The target was protein OPG091 of monkeypox virus.

Target sequence: MDPVNFIKTYAPRGSIIFINYAMSLTSHLNPSIEKHVGIYYGTLLSEHLVVESTYRKGVRIVPLDRFFEGYLSAKVYMLENIQVMKIAADMSLTLLGIPYGFGHDRMYCFKLVAECYKNAGIDTSSKRILGKDIFLSQNFTDDNRWIKIYDSNNLTFWQIDYLKG

The site spanned strands, loops and a short stretch of helix, and the starting design was a 77-residue minibinder with three helices.

Starting binder: SLDRKNLTPKQRRAHIIEIIAVGAKLDAASGADRPAVRKELKDKIEESIKILRAHTDEEAKNWLDDVLLIKEMLENL

Backbone model:
Amino acid sequence: MDPVNFIKTYAPRGSIIFINYAMSLTSHLNPSIEKHVGIYYGTLLSEHLVVESTYRKGVRIVPLDRFFEGYLSAKVYMLENIQVMKIAADMSLTLLGIPYGFGHDRMYCFKLVAECYKNAGIDTSSKRILGKDIFLSQNFTDDNRWIKIYDSNNLTFWQIDYLKG
Amino acid sequence: SLDRKNLTPKQRRAHIIEIIAVGAKLDAASGADRPAVRKELKDKIEESIKILRAHTDEEAKNWLDDVLLIKEMLENL
């Protein structure tokens, strides 16, 4: 099952979506992978929406299909507490428009998710890098509160019965 | 009412959140209520486009893109 159809069918609001994108080879001498994360907002006006922070647009809404354009791999995580996830998804809207960046009043992709969940009562650990507290993908994926429900690199990985309850 | 030409970034964000709230209201509306809520949403979208186009800062441009997405979503509904 492709990740878009999986998320539309099974992912609760507030699920976090880790994506690897290929960077353009014409922009670099060597191929590279860009790591990214978004928070699944749910539906609005029949569209499935993700809230993300991108370099060019800052914190924005994006259709789920567009969020996945050019992806190489994807993983989807959830928490056991669906109500916390719902709050985090709702709180993502309060961050719209904030410019991308690592400064105090700026928002890079992992910080966006950490902030949404902090507003829902979940503190995310950070790593100390060059004197700054930085959120990385590992701060979520190594945290045992976060449950992986989808992995594009393991197509036999089915979590359907858990999500259906 | 607020002076639309001089809205702060925080006030512009609140305006967009209000648009999304009316969108959610439309999703929940049924029967005879839907045309009125659809018109309310359309009117708020058009007002926001006028306000945001009067500003040239990066945040206003980002929010305009969000409002234009919601407009497209409403037109395809």

On the target, the site included one segment around L44, L45 and E47, another from R56 to P63, and a third from L93 to P99. All structures and effects on binding described here came from computation, not experiment. Each mutant was made from the best design so far, called the baseline, and compared with it.

## Mutant 1: E59Q

E59Q replaced a glutamate in binder helix 3 that only grazed target G97, I98 and P99. Against the baseline, it raised predicted affinity. The glutamine formed a hydrogen bond to the backbone of G97. An amide can donate to a backbone carbonyl whereas a carboxylate cannot, which probably explained the gain. E59Q was carried forward.

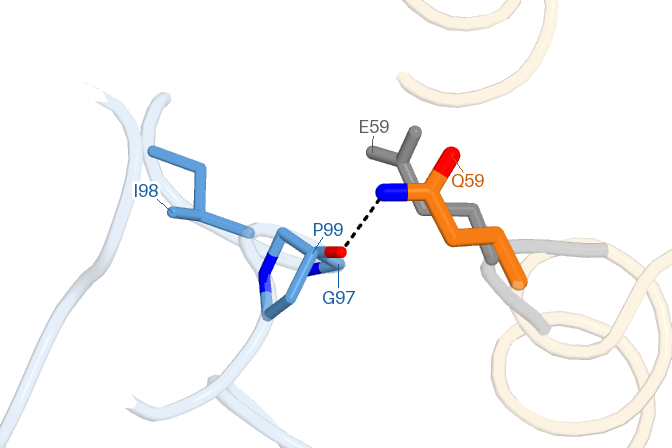
E59Q beside target G97, I98 and P99, with the old side chain gray, the new one orange and target residues blue. Only one of the repeated predictions is pictured each time, with dashes for its possible hydrogen bonds; a bond that most other predictions lack is treated as absent in the text.

## Mutant 2: N62E

N62E changed a helix 3 asparagine that lay against target K57 and hydrogen-bonded to its backbone. Its predicted effect was to weaken binding. The glutamate hardly reached target R56 and K57, and binder R13 and W63 also lost hydrogen bonds to the target backbone. Nearby positive charges apparently could not make up for the lost close contact.

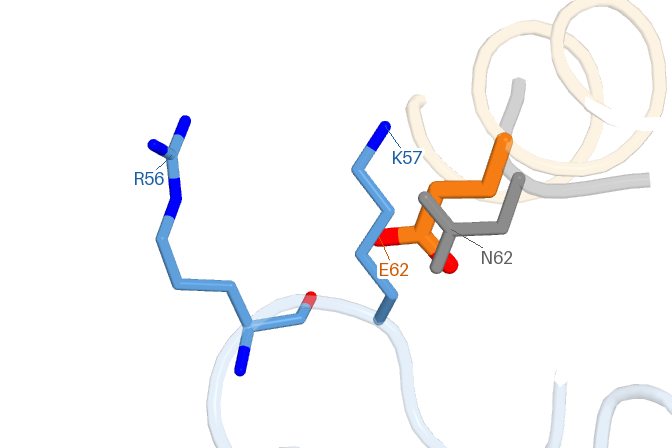
N62E beside target R56 and K57.

## Mutant 3: M73V

M73V shortened a helix 3 methionine nestled among target L44, L45, E47 and L49. Afterward, the binder showed a large loss in predicted affinity. No reliable bound arrangement emerged, so the new contacts were unknown. A short, branched valine plausibly could not fill the space reached by the long, flexible methionine.

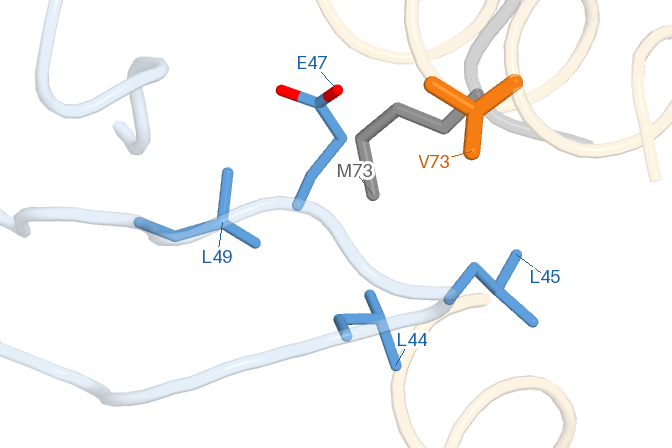
M73V with target L44, L45, E47 and L49.

## Mutant 4: I17L, M73H, L77K

I17L altered a helix 1 contact with target L93, M73H replaced the methionine at the patch around target L45, and L77K changed the terminal leucine, which also touched L45. Together they sharply lowered predicted affinity. The complex could not be modelled with confidence. Two polar side chains facing a hydrophobic patch were a likely cause, although no single replacement could be blamed.

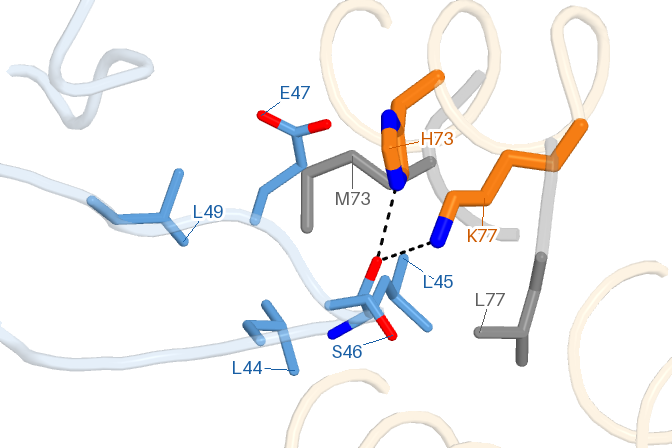
M73H and L77K with target L44, L45, S46, E47 and L49.

## Mutant 5: Q59F, L69M, M73I

In helix 3, Q59F removed the amide bonded to target G97, L69M changed a leucine resting on target I61 and P63, and M73I replaced the methionine at the L45 patch. Their combined effect was to weaken modelled binding greatly.

F59 lay along target G97, I98 and P99, and M69 met target P63 and R66. I73 kept target L45 and E47 but lost L44 and L49. Poorer filling at position 73 would fit the earlier mutants, but the other replacements may also have contributed.

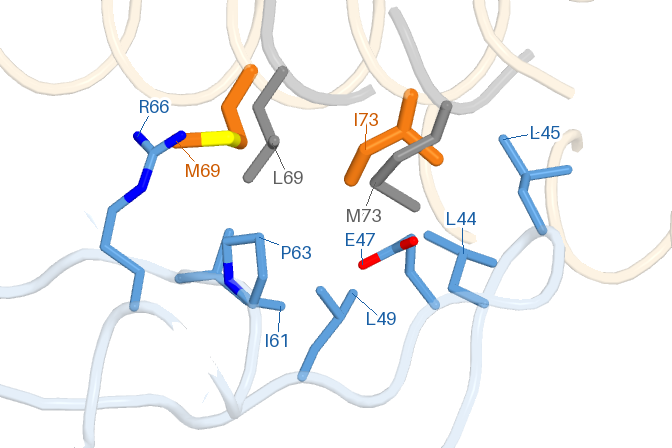
M73I and L69M with target L44, L45, E47, L49, I61, P63 and R66.

## Mutant 6: I16K

I16K replaced a helix 1 isoleucine that just brushed target L96. The binder then showed a loss in predicted affinity. The lysine leaned on L96, and binder E58 gained a salt bridge to target R106, so the contacts did not explain the loss. One possibility was the cost of holding a charge beside a hydrophobic side chain.

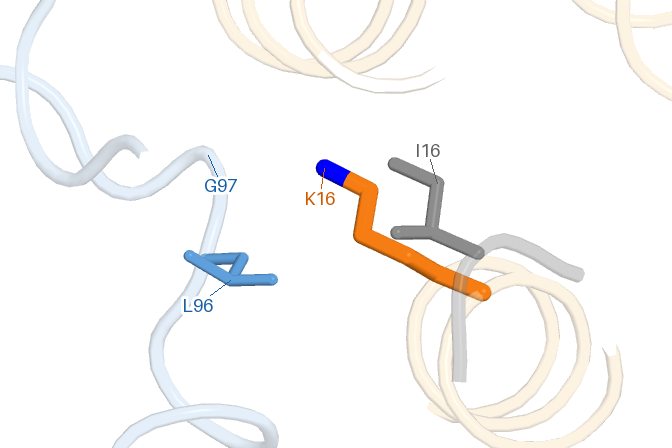
I16K beside target L96 and G97.

## Mutant 7: D66V

D66V changed a helix 3 aspartate that sat against target I61. Relative to the baseline, it increased predicted affinity. The valine contacted target L96 instead, while binder E58 gained a salt bridge to target R106 and binder I70 lost touch with I61. A nonpolar side chain probably suited these hydrophobic neighbors better than a carboxylate, which is costly to strip of water. D66V joined E59Q in the baseline.

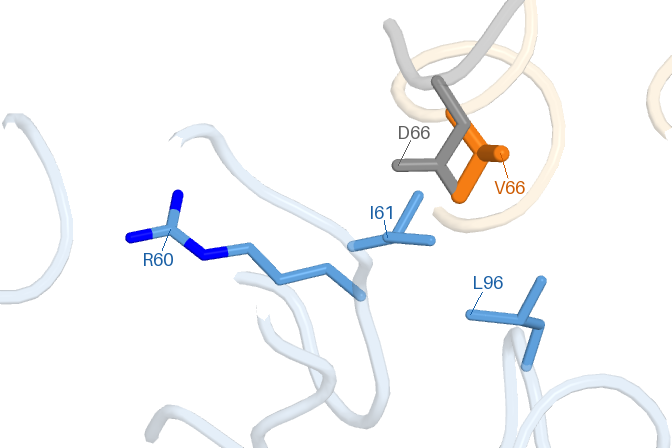
D66V with target R60, I61 and L96.

## Mutant 8: W63V

W63V removed a helix 3 tryptophan that covered target L96 and G97 and hydrogen-bonded to the L96 backbone. It left predicted binding about as it was. The valine scarcely reached either residue, but binder R13 and I16 picked up contacts with L96, perhaps offsetting losses here and elsewhere. The large ring seemed dispensable, though the baseline stayed unchanged.

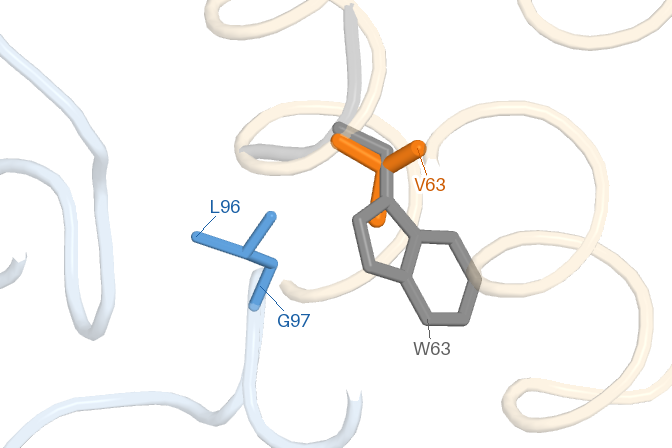
W63V beside target L96 and G97.

## Mutant 9: N62W

N62W replaced the asparagine that by now touched both target K57 and G97 and hydrogen-bonded to the backbone of each. After this replacement, the binder showed a steep drop in computed affinity. The tryptophan rested on target K57 and R60 but made neither hydrogen bond, and binder E58 lost its salt bridge. The bulky ring was probably a poor substitute for a polar link between two target segments.

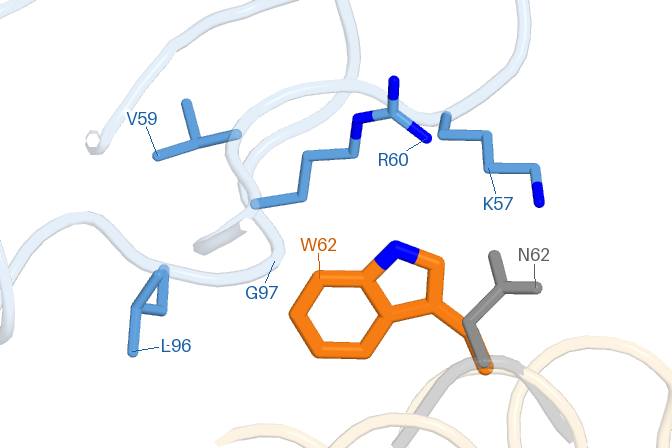
N62W, with the old binder laid onto the new pose, near target K57, V59, R60, L96 and G97.

## Mutant 10: L26I

L26I exchanged a helix 1 leucine touching target L45 for its isomer. This lowered predicted affinity from the baseline. The isoleucine still met L45, but binder I17, D27 and V66 lost contacts while R12 and I16 gained some. Branching closer to the backbone may have shifted how the helix sat on the target.

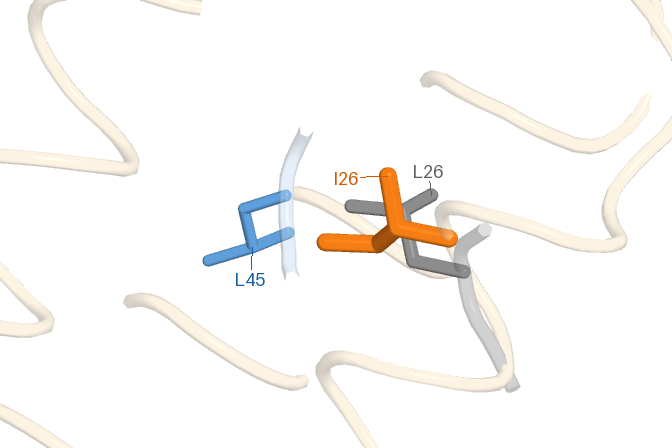
L26I beside target L45.

## Mutant 11: E58Q, W63Q, N76R

Along helix 3, E58Q neutralized a glutamate that touched target P99 and paired with R106, W63Q replaced the tryptophan on target L96 and G97, and N76R changed an asparagine with no lasting target contact. Their joint effect was to strengthen predicted binding.

Q58 made no persistent contact, Q63 kept the hydrogen bond to the L96 backbone, and R76 formed a salt bridge with target E47. Binder R13 also gained contacts with target L95 and L96, including a backbone hydrogen bond. These gains plausibly outweighed the lost pairing with R106, although the individual contributions were not separated. All three replacements entered the baseline.

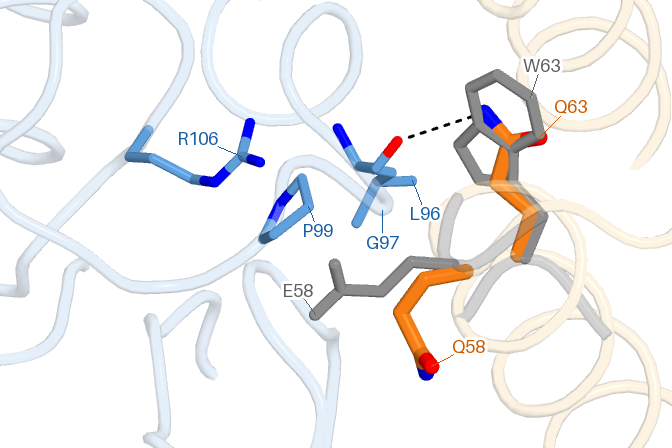
W63Q and E58Q with target L96, G97, P99 and R106.

## Mutant 12: A24L

A24L enlarged a helix 1 alanine that only skimmed target L44. The binder came out about level with the baseline in predicted affinity. The leucine settled against L44, but binder L26 lost its contact with target L45. One hydrophobic contact had apparently been traded for another, and the replacement was not kept.

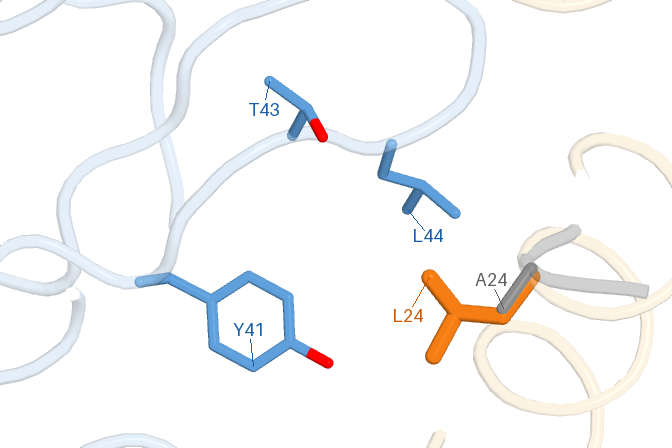
A24L beside target Y41, T43 and L44.

## Mutant 13: A24H

A24H put histidine in place of the same alanine near target L44. This kept predicted affinity near the baseline. The histidine touched target Y41 and L44 and hydrogen-bonded to Y41, while binder R76 lost its salt bridge to target E47. Again, gain and loss seemed to cancel, and alanine stayed.

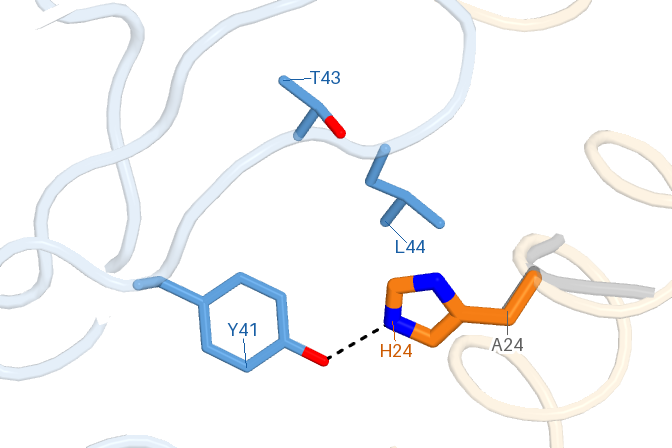
A24H beside target Y41, T43 and L44.

## Mutant 14: G23A, N62R, R76N

G23A added a methyl group where helix 1 grazed target L44 and L45, N62R replaced the asparagine linking target K57 and G97, and R76N removed the arginine paired with target E47. The combination weakened modelled binding.

A23 pressed against L44 and L45. R62 kept the hydrogen bond to K57 and reached target P99, but lost the bond to G97. N76 had no stable partner, and binder D65 lost its salt bridge to K57. Losing both charge pairs was a plausible cause, though crowding at position 23 could not be excluded.

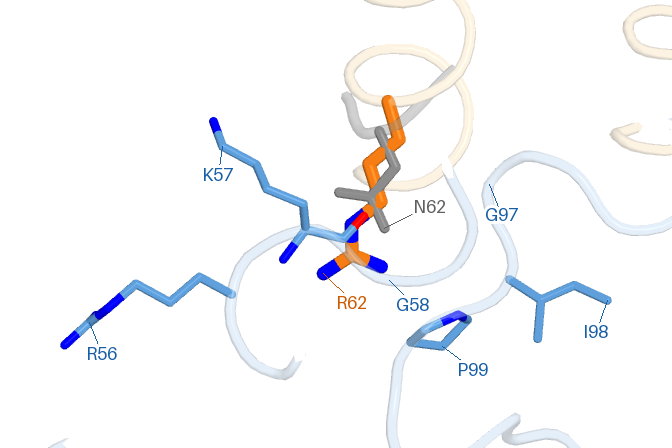
N62R with target R56, K57, G58, G97, I98 and P99.

## Mutant 15: D3S, N62R, D65E

Here N62R again replaced the linking asparagine, alongside D3S, at a loop position with no lasting target contact, and D65E, at the helix 3 aspartate paired with target K57. The binder showed roughly the same predicted affinity as the baseline, which was retained.

S3 stayed clear of the target, R62 made the same contacts as in the previous mutant, and E65 held the salt bridge to K57. Arginine was thus tolerated in this company, perhaps because the longer glutamate preserved that pairing and binder G23 and R76 remained.

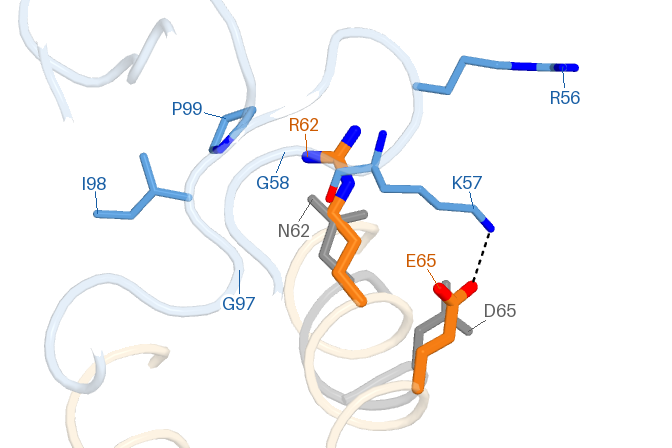
N62R and D65E with target R56, K57, G58, G97, I98 and P99.

## Mutant 16: L77Y

L77Y replaced the binder's terminal leucine, which rested on target L45. It held predicted affinity at about the baseline and was not adopted. The tyrosine kept L45 and also touched target S46. The chain end seemed to have room for a ring, with little to gain from it.

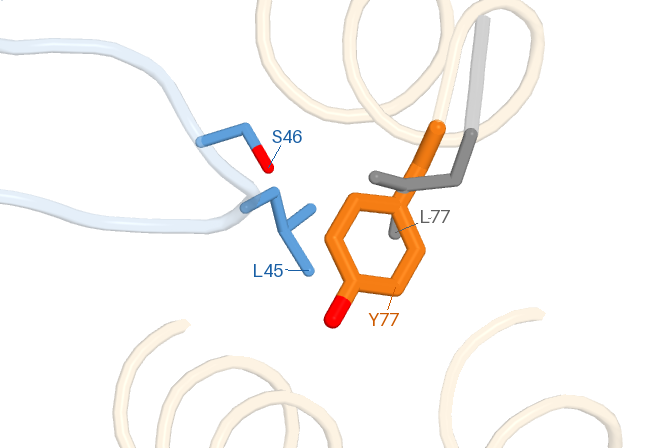
L77Y beside target L45 and S46.

## Mutant 17: G23W

G23W put the largest side chain in place of the helix 1 glycine that lightly touched target L44 and L45. Its computed effect was to weaken binding. The tryptophan contacted target L44, L45, E47 and L49, but binder I20, L41 and V66 lost their respective contacts with target L44, L45 and L96. The ring probably made room for itself at the expense of existing packing.

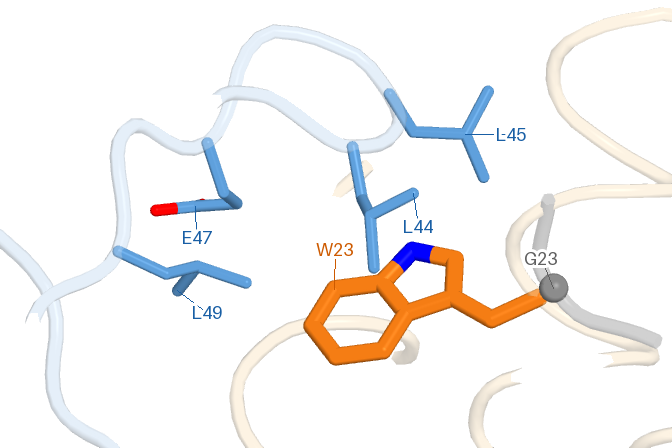
G23W with target L44, L45, E47 and L49.

## The design and its interface

The best design was mutant 11, which carried E58Q, E59Q, W63Q, D66V and N76R. Its predicted binding was far better than that of the start, and its interface was modelled with confidence.

Final binder: SLDRKNLTPKQRRAHIIEIIAVGAKLDAASGADRPAVRKELKDKIEESIKILRAHTDQQAKNQLDVVLLIKEMLERL

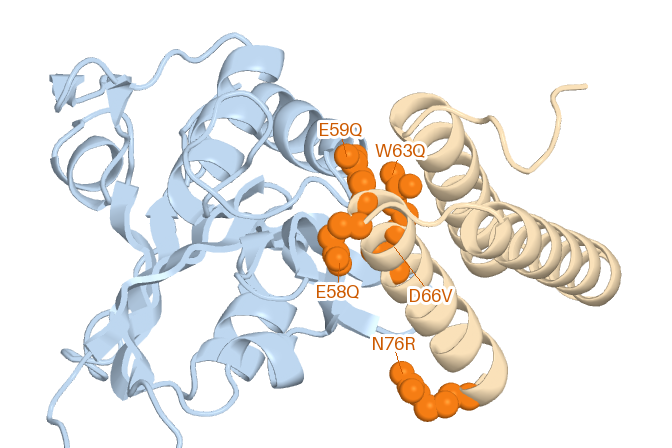
The final complex, with the target pale blue, the binder pale orange and side chains that differ from the start as orange spheres.

The predictions favored hydrophobic cover for target L44 and L45, supplied by binder I20, L26, L41, M73 and L77. Every mutant lacking methionine at 73 fared far worse, although only valine was tested alone. Nonpolar side chains also served at binder I17 against target L93, V66 against L96, and L69 against I61 and P63.

Along the target backbone at K57 and from T94 to G97, the predictions favored side chains able to donate hydrogen bonds: binder R13, Q59, N62 and Q63. Charge pairs completed the interface, with an acid at binder position 65 facing target K57 and an arginine at 76 facing target E47.

The predictions argued against glutamate or tryptophan at binder position 62, lysine at 16, isoleucine at 26 and great bulk at 23. Larger side chains at 24 and 77 added contacts without a predicted benefit, so a new contact had to be weighed against any it displaced.